Biochemist: The target is a fasciclin from Oscillatoriales, possibly a single domain of it: MDNLLNIVTHAGCFKTLLMALETASLVELLQAPGSYTILAPTDEAFVNIPANLINAWMEEIPKIKKIIRYHIILGDIRANDFLKLNVVETLEGSTIAVNTSNGIKVNDAKVIKADIIAENGVVHIIDKVLIPEGI

The starting design is a 90-residue minibinder: MEEELTPEDIEELRDLARRLARFYEEHPEKGSYRAGGVRAAAELDGELGILPLYNALRILARSPELREEAERHAELFRKLERAFERVRER

Backbone model:
Amino acid sequence: MDNLLNIVTHAGCFKTLLMALETASLVELLQAPGSYTILAPTDEAFVNIPANLINAWMEEIPKIKKIIRYHIILGDIRANDFLKLNVVETLEGSTIAVNTSNGIKVNDAKVIKADIIAENGVVHIIDKVLIPEGI
Amino acid sequence: MEEELTPEDIEELRDLARRLARFYEEHPEKGSYRAGGVRAAAELDGELGILPLYNALRILARSPELREEAERHAELFRKLERAFERVRER
């Protein structure tokens, strides 16, 4: 069974996310034993953000760390678990809103593929980048 | 006078994380999904364990149910945060 890093690396559609994880010094977390939930925006999700803004985030390390931590949740949250939740705390420290009335939405992002199981967690693919307050 | 984590500090932080995991295991309505992550963080060794342990215990400090426990360990949390910053800089 693959770990979270292997899943994100081998999927081929998370190049920007991988670069951000490396810049944020979080790659080791995805390889370590543990239980994490990754809300993974595709490369297409990043296309809707101006390239100069993405570059600015990458150059400002505290900012990219804050953004990436906002996509990581401690614990194993499967699609079925989201049905029981209204909010979830992220590694960034602030929360995301959960809406399950029509599929699963996390803030304004739709979960487009759920429950990609890793040995140390689960990946859910989302269609928009999550932006914490203060960015 | 450096305020670095001692082996005794690390073991106390791991004990705290184990108690937090047990709390969520015994109170599934409060977020049982957290228990596995916190327990896994408590069992990691070395510097690799600092980031998961720090993140797990941040949940403790923010939880209304466990805030008093976090406050009793405030100095340990400061040492842990400093160690986290050192690992993060690498």
């Amino acid at each position: 069974m693959d770990n979270l890093l292997n899943i994100v690396t081998h999927a081929g559609c998370f190049k920007t996310l991988l670069m951000a994880l490396e810049t944020a010094s979080l790659v080791e977390l995805l390889q370590a034993p543990g239980s994490y939930t990754i809300l993974a925006p595709t490369d297409e999700a990043f296309v809707n953000i101006p390239a100069n803004l993405i570059n600015a985030w990458m150059e400002e390390i505290p900012k990219i760390k804050k953004i990436i931590r906002y996509h990581i949740i401690l614990g194993d949250i499967r699609a079925n678990d989201f049905l029981k939740l209204n909010v979830v705390e992220t590694l960034e420290g602030s929360t995301i809103a959960v809406n399950t009335s029509n599929g699963i939405k996390v803030n304004d992002a739709k979960v487009i593929k759920a429950d990609i199981i890793a040995e140390n967690g689960v990946v859910h693919i989302i269609d928009k980048v999550l932006i914490p307050e203060g960015i | 006078m450096e305020e670095e984590l001692t082996p005794e500090d690390i073991e106390e932080l791991r004990d705290l994380a184990r108690r937090l995991a047990r709390f969520y295991e015994e109170h599934p309505e409060k977020g049982s999904y957290r228990a596995g992550g916190v327990r896994a963080a408590a069992e990691l060794d070395g510097e690799l364990g600092i980031l998961p342990l720090y993140n797990a215990l941040r949940i403790l400090a923010r939880s209304p149910e466990l805030r008093e426990e976090a406050e009793r360990h405030a100095e340990l949390f400061r040492k842990l945060e400093r160690a986290f910053e050192r690992v993060r800089e690498r």

How does it sit?

Structural biologist: All structures here are computed, so every binding effect is a prediction, not a measurement. In binder helix 2, Tyr33 makes a backbone hydrogen bond with target Asp76 and rests against Ile77 and Leu85. In helix 3, Leu51, Asn55 and Ile59 meet target Leu29, Leu91 and Leu74 respectively, while Arg62 forms a salt bridge with target Glu89.

Biochemist: What does editing the binder with Gly37Asp/Ile59Leu do?

Structural biologist: Predicted binding is reduced, and no reliable pose emerges. Gly37 in helix 2 grazes target Ser35, Leu74 and Gly75, where aspartate may not fit, but reshaping Ile59 against Leu74 could also matter. The start remains our reference, the best design so far.

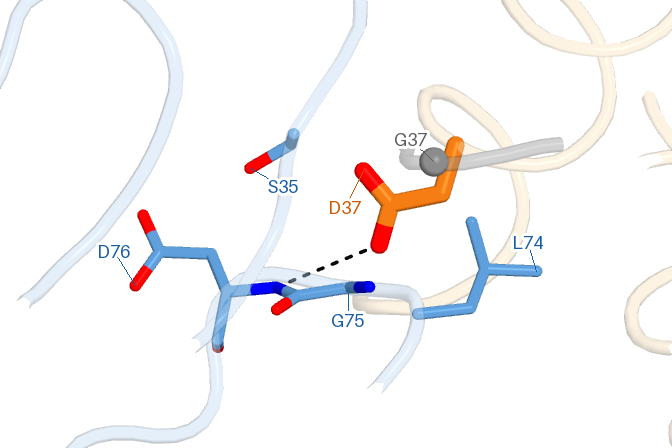
Gly37Asp near target Ser35, Leu74, Gly75 and Asp76, with old side chains gray, new ones orange and target residues blue. The close-ups each come from a single predicted structure, whose polar contacts are dashed; some don't hold up in repeat predictions, and the text doesn't count them.

Biochemist: And Leu44Arg/Leu48Pro?

Structural biologist: It ranks lower, without a dependable pose. Arginine puts charge where loop residue Leu44 meets target Pro33, and proline may distort helix 3.

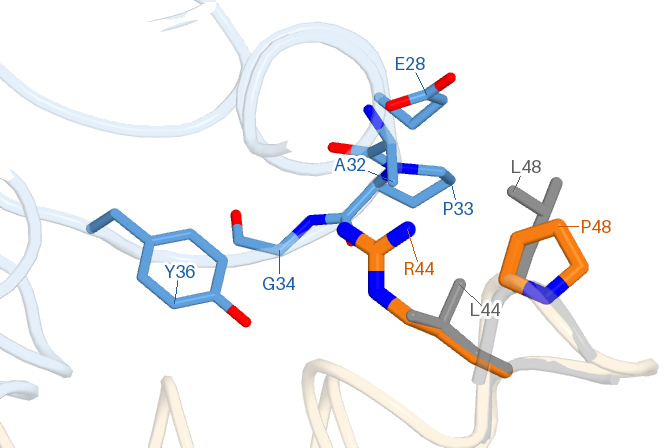
Leu44Arg/Leu48Pro overlaid on the earlier pose, near target Glu28, Pro33 and Tyr36.

Biochemist: What about Ala40Gly/Pro52Phe?

Structural biologist: This is a far better predicted binder and becomes the reference. Pro52 in helix 3 only skims the target, whereas phenylalanine nestles among target Leu29, Tyr36, Leu74 and Leu91. Gly40 in helix 2 loosens the contact with target Gly34. Binder Glu47 gains a salt bridge to target Lys65, and binder Arg58 reaches target Glu89 and Gly93. Covering hydrophobic surface or removing a helix proline could help, but neither edit is isolated.

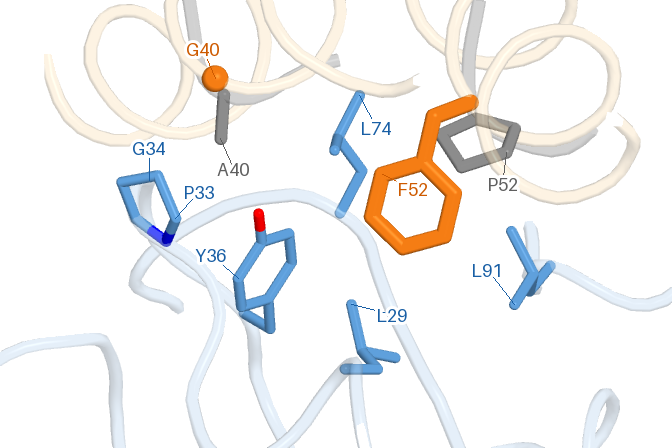
Ala40Gly/Pro52Phe near target Leu29, Gly34, Tyr36, Leu74 and Leu91, with the old binder overlaid on the new pose.

Biochemist: How does Arg58Lys/Glu89Leu fare?

Structural biologist: It ranks lower. In helix 3, lysine loses Arg58's salt bridge to target Glu89 and hydrogen bond to the Thr90 backbone, suggesting that arginine's branched tip matters. The binder's own residue 89, in helix 4, just brushes target Pro62 either way.

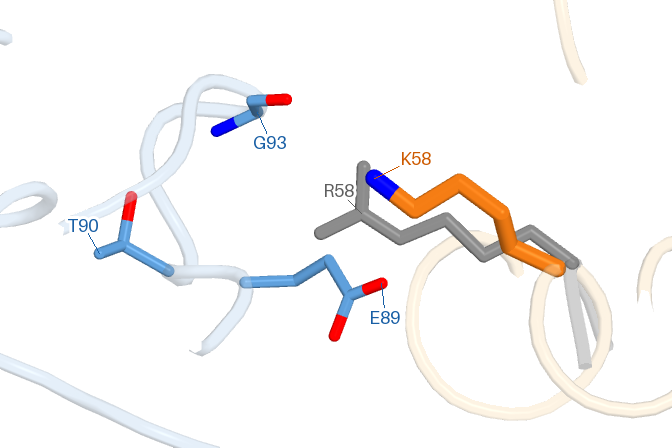
Arg58Lys beside target Glu89, Thr90 and Gly93.

Biochemist: And Glu47Arg?

Structural biologist: Predicted binding is sharply reduced, and the pose becomes uncertain. Reversing this helix 3 charge removes the salt bridge to target Lys65 and probably adds repulsion.

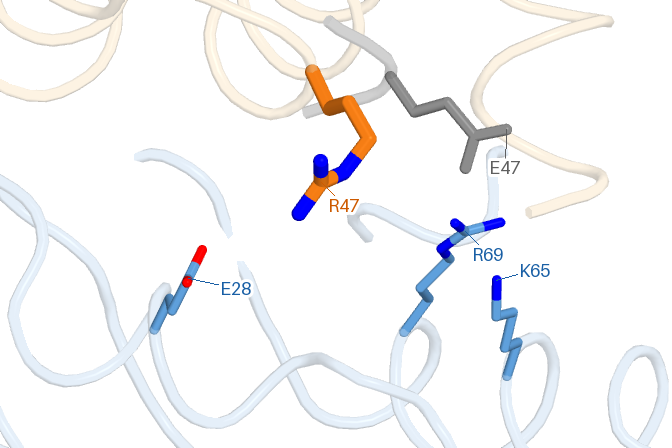
Glu47Arg near target Glu28, Lys65 and Arg69.

Biochemist: What happens with Tyr33Glu/Leu48Asn/Arg88His?

Structural biologist: It is a much poorer predicted binder. Glu33 keeps the backbone bond but loses tyrosine's contact with target Asp81, bringing negative charge to an acidic area. His88 in helix 4 gives up arginine's salt bridge to target Glu92. Either could outweigh Asn48's new hydrogen bond to the target's Ser25 backbone.

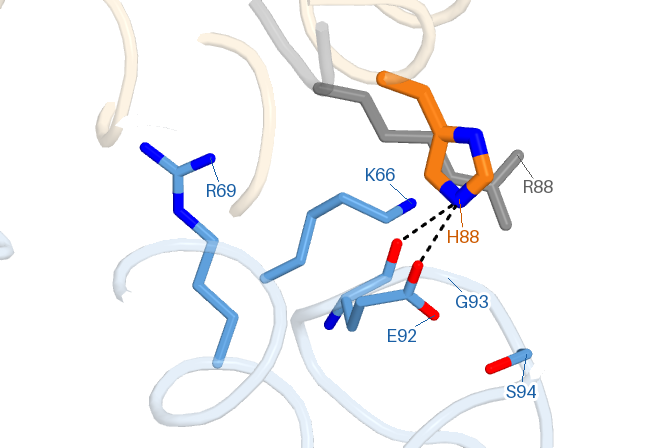
Arg88His near target Lys66, Arg69 and Glu92.

Biochemist: And Phe52His/Glu89Arg?

Structural biologist: That ranks far lower, with no trustworthy pose. Histidine's polar ring may sit badly in the target's hydrophobic patch around Leu74, though the charge reversal at binder position 89 could contribute.

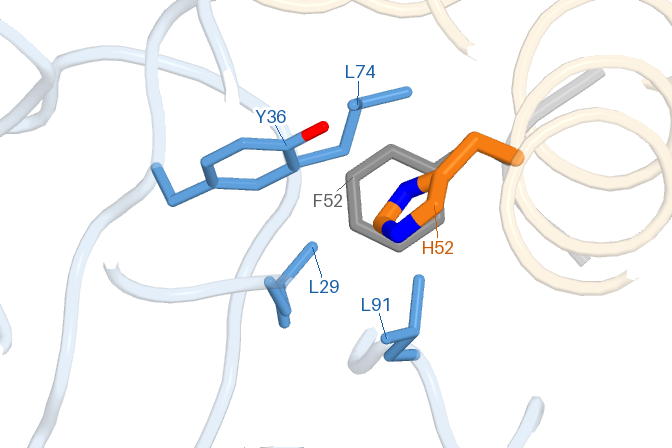
Phe52His among target Leu29, Tyr36, Leu74 and Leu91.

Biochemist: What does Leu51Met do?

Structural biologist: Predicted binding is essentially unchanged, so the reference stays. Methionine, also flexible and nonpolar, keeps leucine's contacts with target Arg69 and Leu91, although binder Glu47's salt bridge drops out.

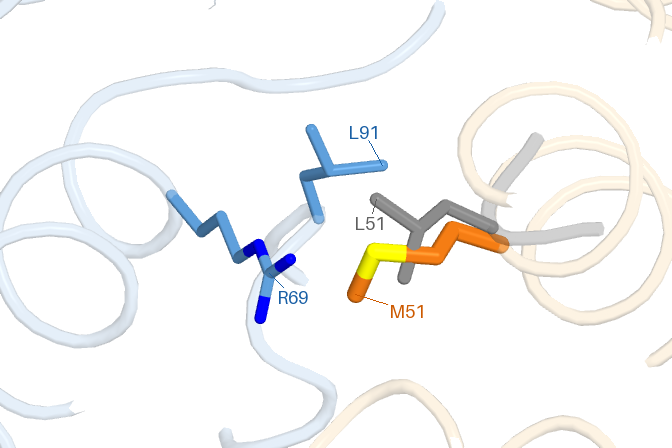
Leu51Met beside target Arg69 and Leu91.

Biochemist: And Leu51Lys/Phe84Trp?

Structural biologist: Expected affinity falls steeply, and no pose is convincing. Lysine brings positive charge toward target Arg69, while tryptophan may crowd the spot where Phe84, in helix 4, lies on target Gly93.

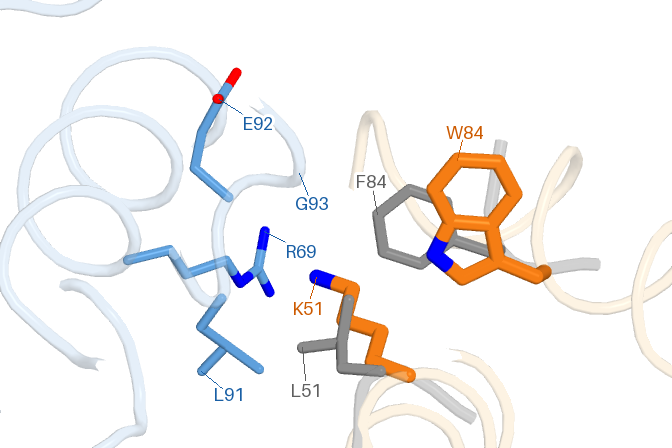
Leu51Lys/Phe84Trp near target Arg69, Leu91, Glu92 and Gly93.

Biochemist: How about Leu51Phe/Arg90Leu?

Structural biologist: It is a poorer predicted binder. Phe51 keeps the same partners, and Leu90 at the binder's tail loses only faint contacts with target Lys65 and Arg69. However, binder Arg58's salt bridge and Val87's backbone bond to target Arg69 disappear, perhaps because the ring shifts the fit.

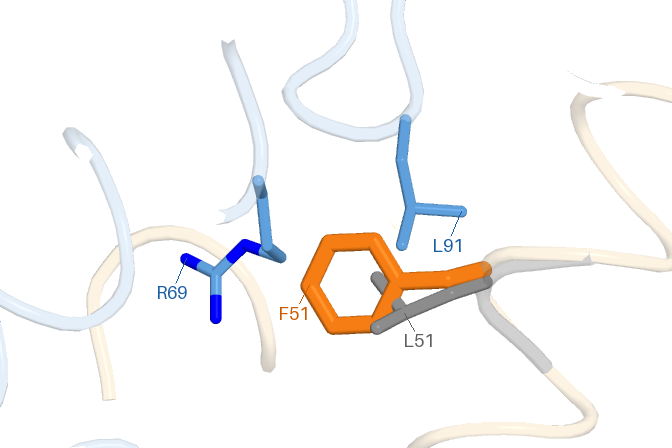
Leu51Phe beside target Arg69 and Leu91.

Biochemist: And Tyr33Phe/Phe84Asp?

Structural biologist: This ranks lower. Phe33 preserves tyrosine's contacts, but Asp84 no longer rests on target Gly93, and binder Leu51 and Arg58 lose packing. That points to position 84, without proving it.

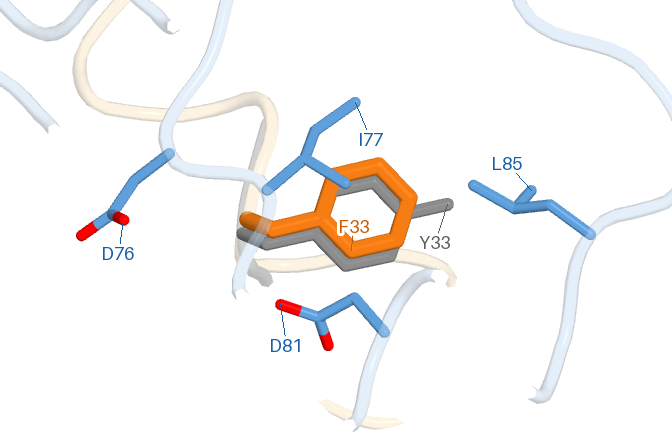
Tyr33Phe near target Asp76, Ile77, Asp81 and Leu85.

Biochemist: What comes of Leu44Asp/Arg62Leu/Phe84Leu?

Structural biologist: Predicted binding is greatly reduced, with no reliable placement. Leu62 cannot form arginine's salt bridge to target Glu89, Leu84 offers no flat ring to target Gly93, and Asp44 adds charge near target Ala32 and Tyr36. Their effects cannot be separated.

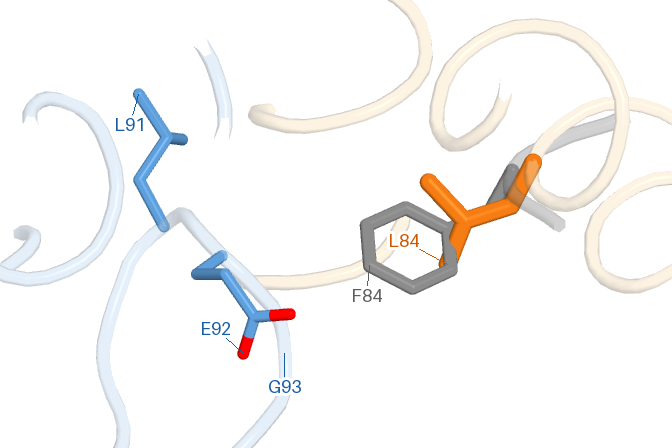
Phe84Leu overlaid on the earlier pose, near target Leu91, Glu92 and Gly93.

Biochemist: And Gly36Pro/Leu48Ser?

Structural biologist: The pair is expected to reduce affinity. Both positions touch the target only lightly, 36 at Ser35 and 48 at Leu26, before and after. Proline might strain helix 2, and binder Arg58 loses packing, but the contacts explain little.

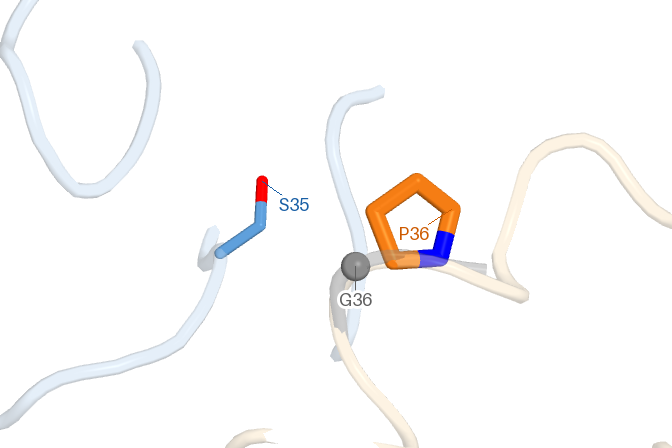
Gly36Pro beside target Ser35.

Biochemist: What about Phe52Thr?

Structural biologist: Predicted binding is improved, making this the reference. Of phenylalanine's four target partners, threonine keeps only Leu74, yet binder Gly36 gains a backbone hydrogen bond with target Ser35. A smaller side chain may let helix 2 settle closer, so filling the patch is apparently unnecessary.

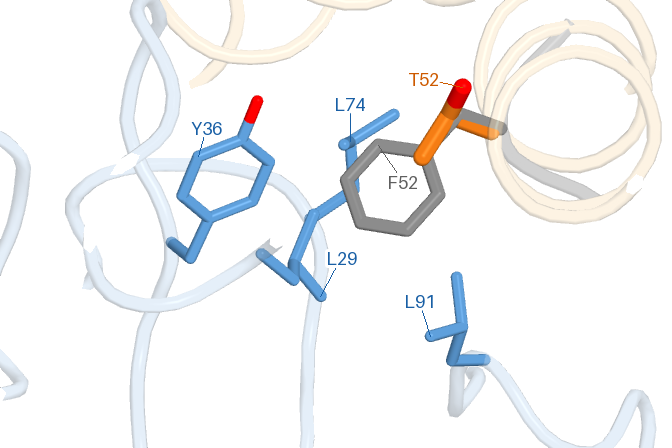
Phe52Thr near target Leu29, Tyr36, Leu74 and Leu91.

Biochemist: And Asn55Gln/Arg62Lys?

Structural biologist: It ranks about level, and we keep the reference. The longer glutamine still meets target Leu74 and Leu91 and adds a hydrogen bond to the Thr90 backbone, while binder Arg58 loses its own, possibly an even trade. Lys62 retains the salt bridge to target Glu89.

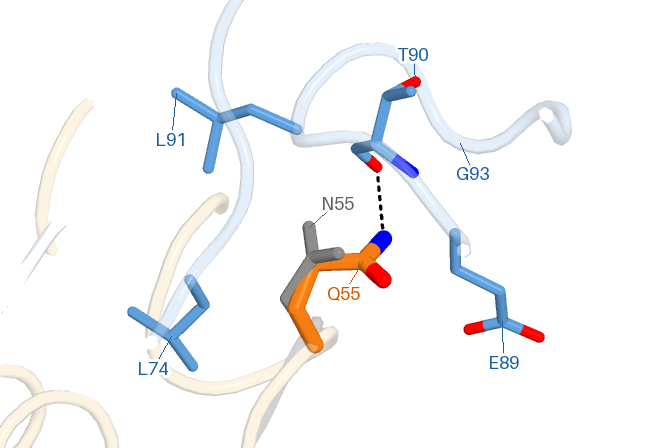
Asn55Gln near target Leu74, Glu89, Thr90 and Leu91.

Biochemist: How does Glu47Phe do?

Structural biologist: It is a far poorer predicted binder, with its pose in doubt. In the reference, Glu47 bridges both target Lys65 and Arg69, which phenylalanine cannot do. Together with the arginine round, this suggests the position favors negative charge.

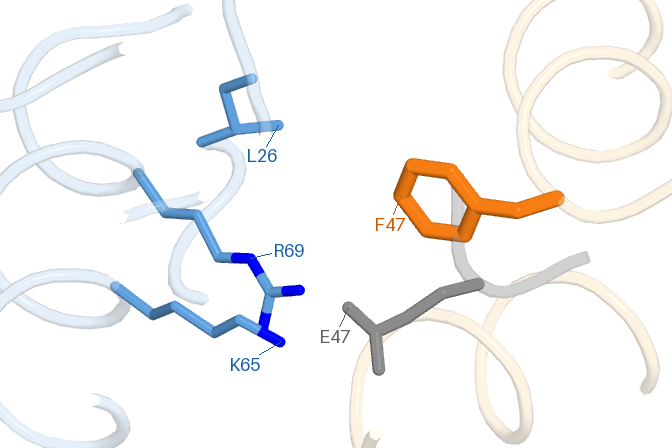
Glu47Phe near target Leu26, Lys65 and Arg69.

Biochemist: And Arg34Tyr/Asn55Gln?

Structural biologist: This is expected to enhance affinity and becomes the reference. Arg34 in helix 2 has no lasting target contact, while tyrosine brushes target Leu74, Gly75 and Ile77. Gln55 again bonds to the target's Thr90 backbone, as binder Arg58 loses its bonds to Thr90 and Gly93. Tyrosine may be responsible, but glutamine's earlier neutral result came with Arg62Lys, so the credit is uncertain.

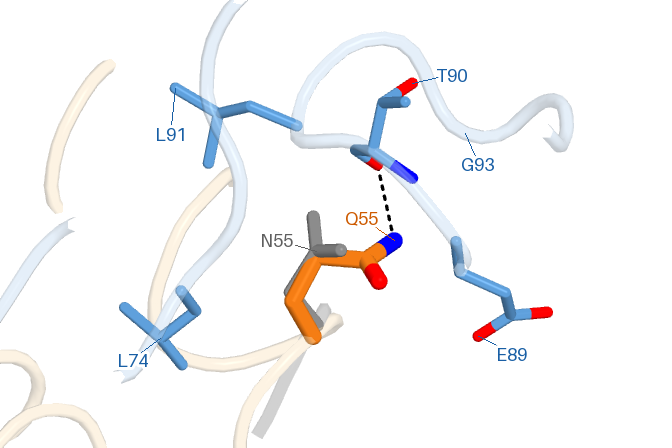
Asn55Gln beside target Leu74, Glu89, Thr90 and Leu91.

Biochemist: What about Asp15Glu/Leu57Ala/Glu89Arg?

Structural biologist: It ranks higher and is carried forward. Positions 15 in helix 1 and 57 in helix 3 have no persistent target contact, and binder Arg89 only skims target Pro62, as glutamate does. Binder Gln55 gains a hydrogen bond to target Glu89, but the edited residues' contacts don't explain the gain. Arg89's presence here also makes His52 the likelier cause of that earlier drop.

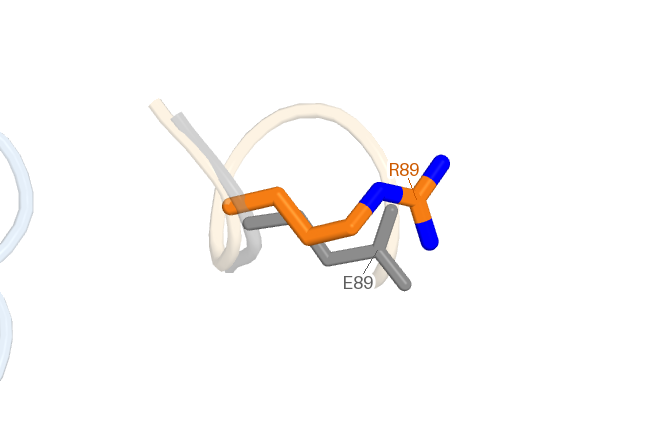
Glu89Arg on the binder, with no target residue close enough to draw.

Biochemist: Which design is best overall?

Structural biologist: That one, a far better predicted binder than the start, with a confidently modelled interface. It carries Asp15Glu/Arg34Tyr/Ala40Gly/Pro52Thr/Asn55Gln/Leu57Ala/Glu89Arg: MEEELTPEDIEELRELARRLARFYEEHPEKGSYYAGGVRGAAELDGELGILTLYQAARILARSPELREEAERHAELFRKLERAFERVRRR

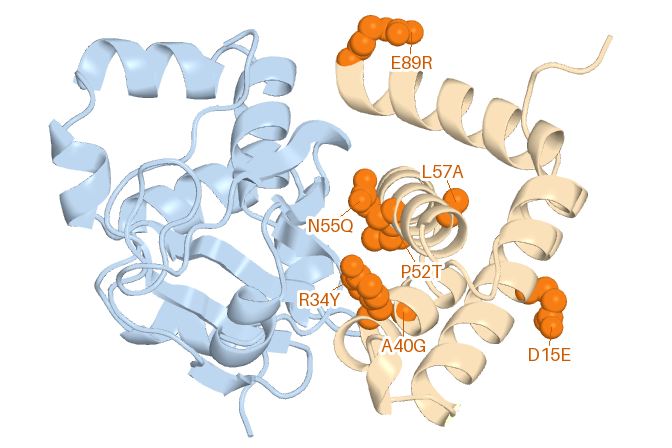
The final complex, target pale blue and binder pale orange, with side chains that differ from the start as orange spheres.

Biochemist: So what does this target want from a binder?

Structural biologist: The predictions favor a helix 3 with a largely nonpolar middle and charged flanks. Leucine or methionine at 51, a small threonine at 52 and glutamine or asparagine at 55 cover target Leu74 and Leu91, with Leu48 against Glu28 and Leu29. On one flank, Glu47 pairs with target Lys65 and Arg69. On the other, Arg58 and a positive residue at 62 pair with target Glu89.

Helix 2 contributes an aromatic residue at 33 against target Ile77, plus backbone bonds from 33 and Gly36 to target Asp76 and Ser35. Helix 4 supplies Phe84 over target Gly93, Val87's backbone bond to Arg69, and Arg88 opposite Glu92.

Above all, the predictions argue against losing the negative charge at 47. More tentatively, since these edits come in combinations, they disfavor lysine at 51 or 58, histidine at 52, replacing Phe84, and new prolines in the contacting helices.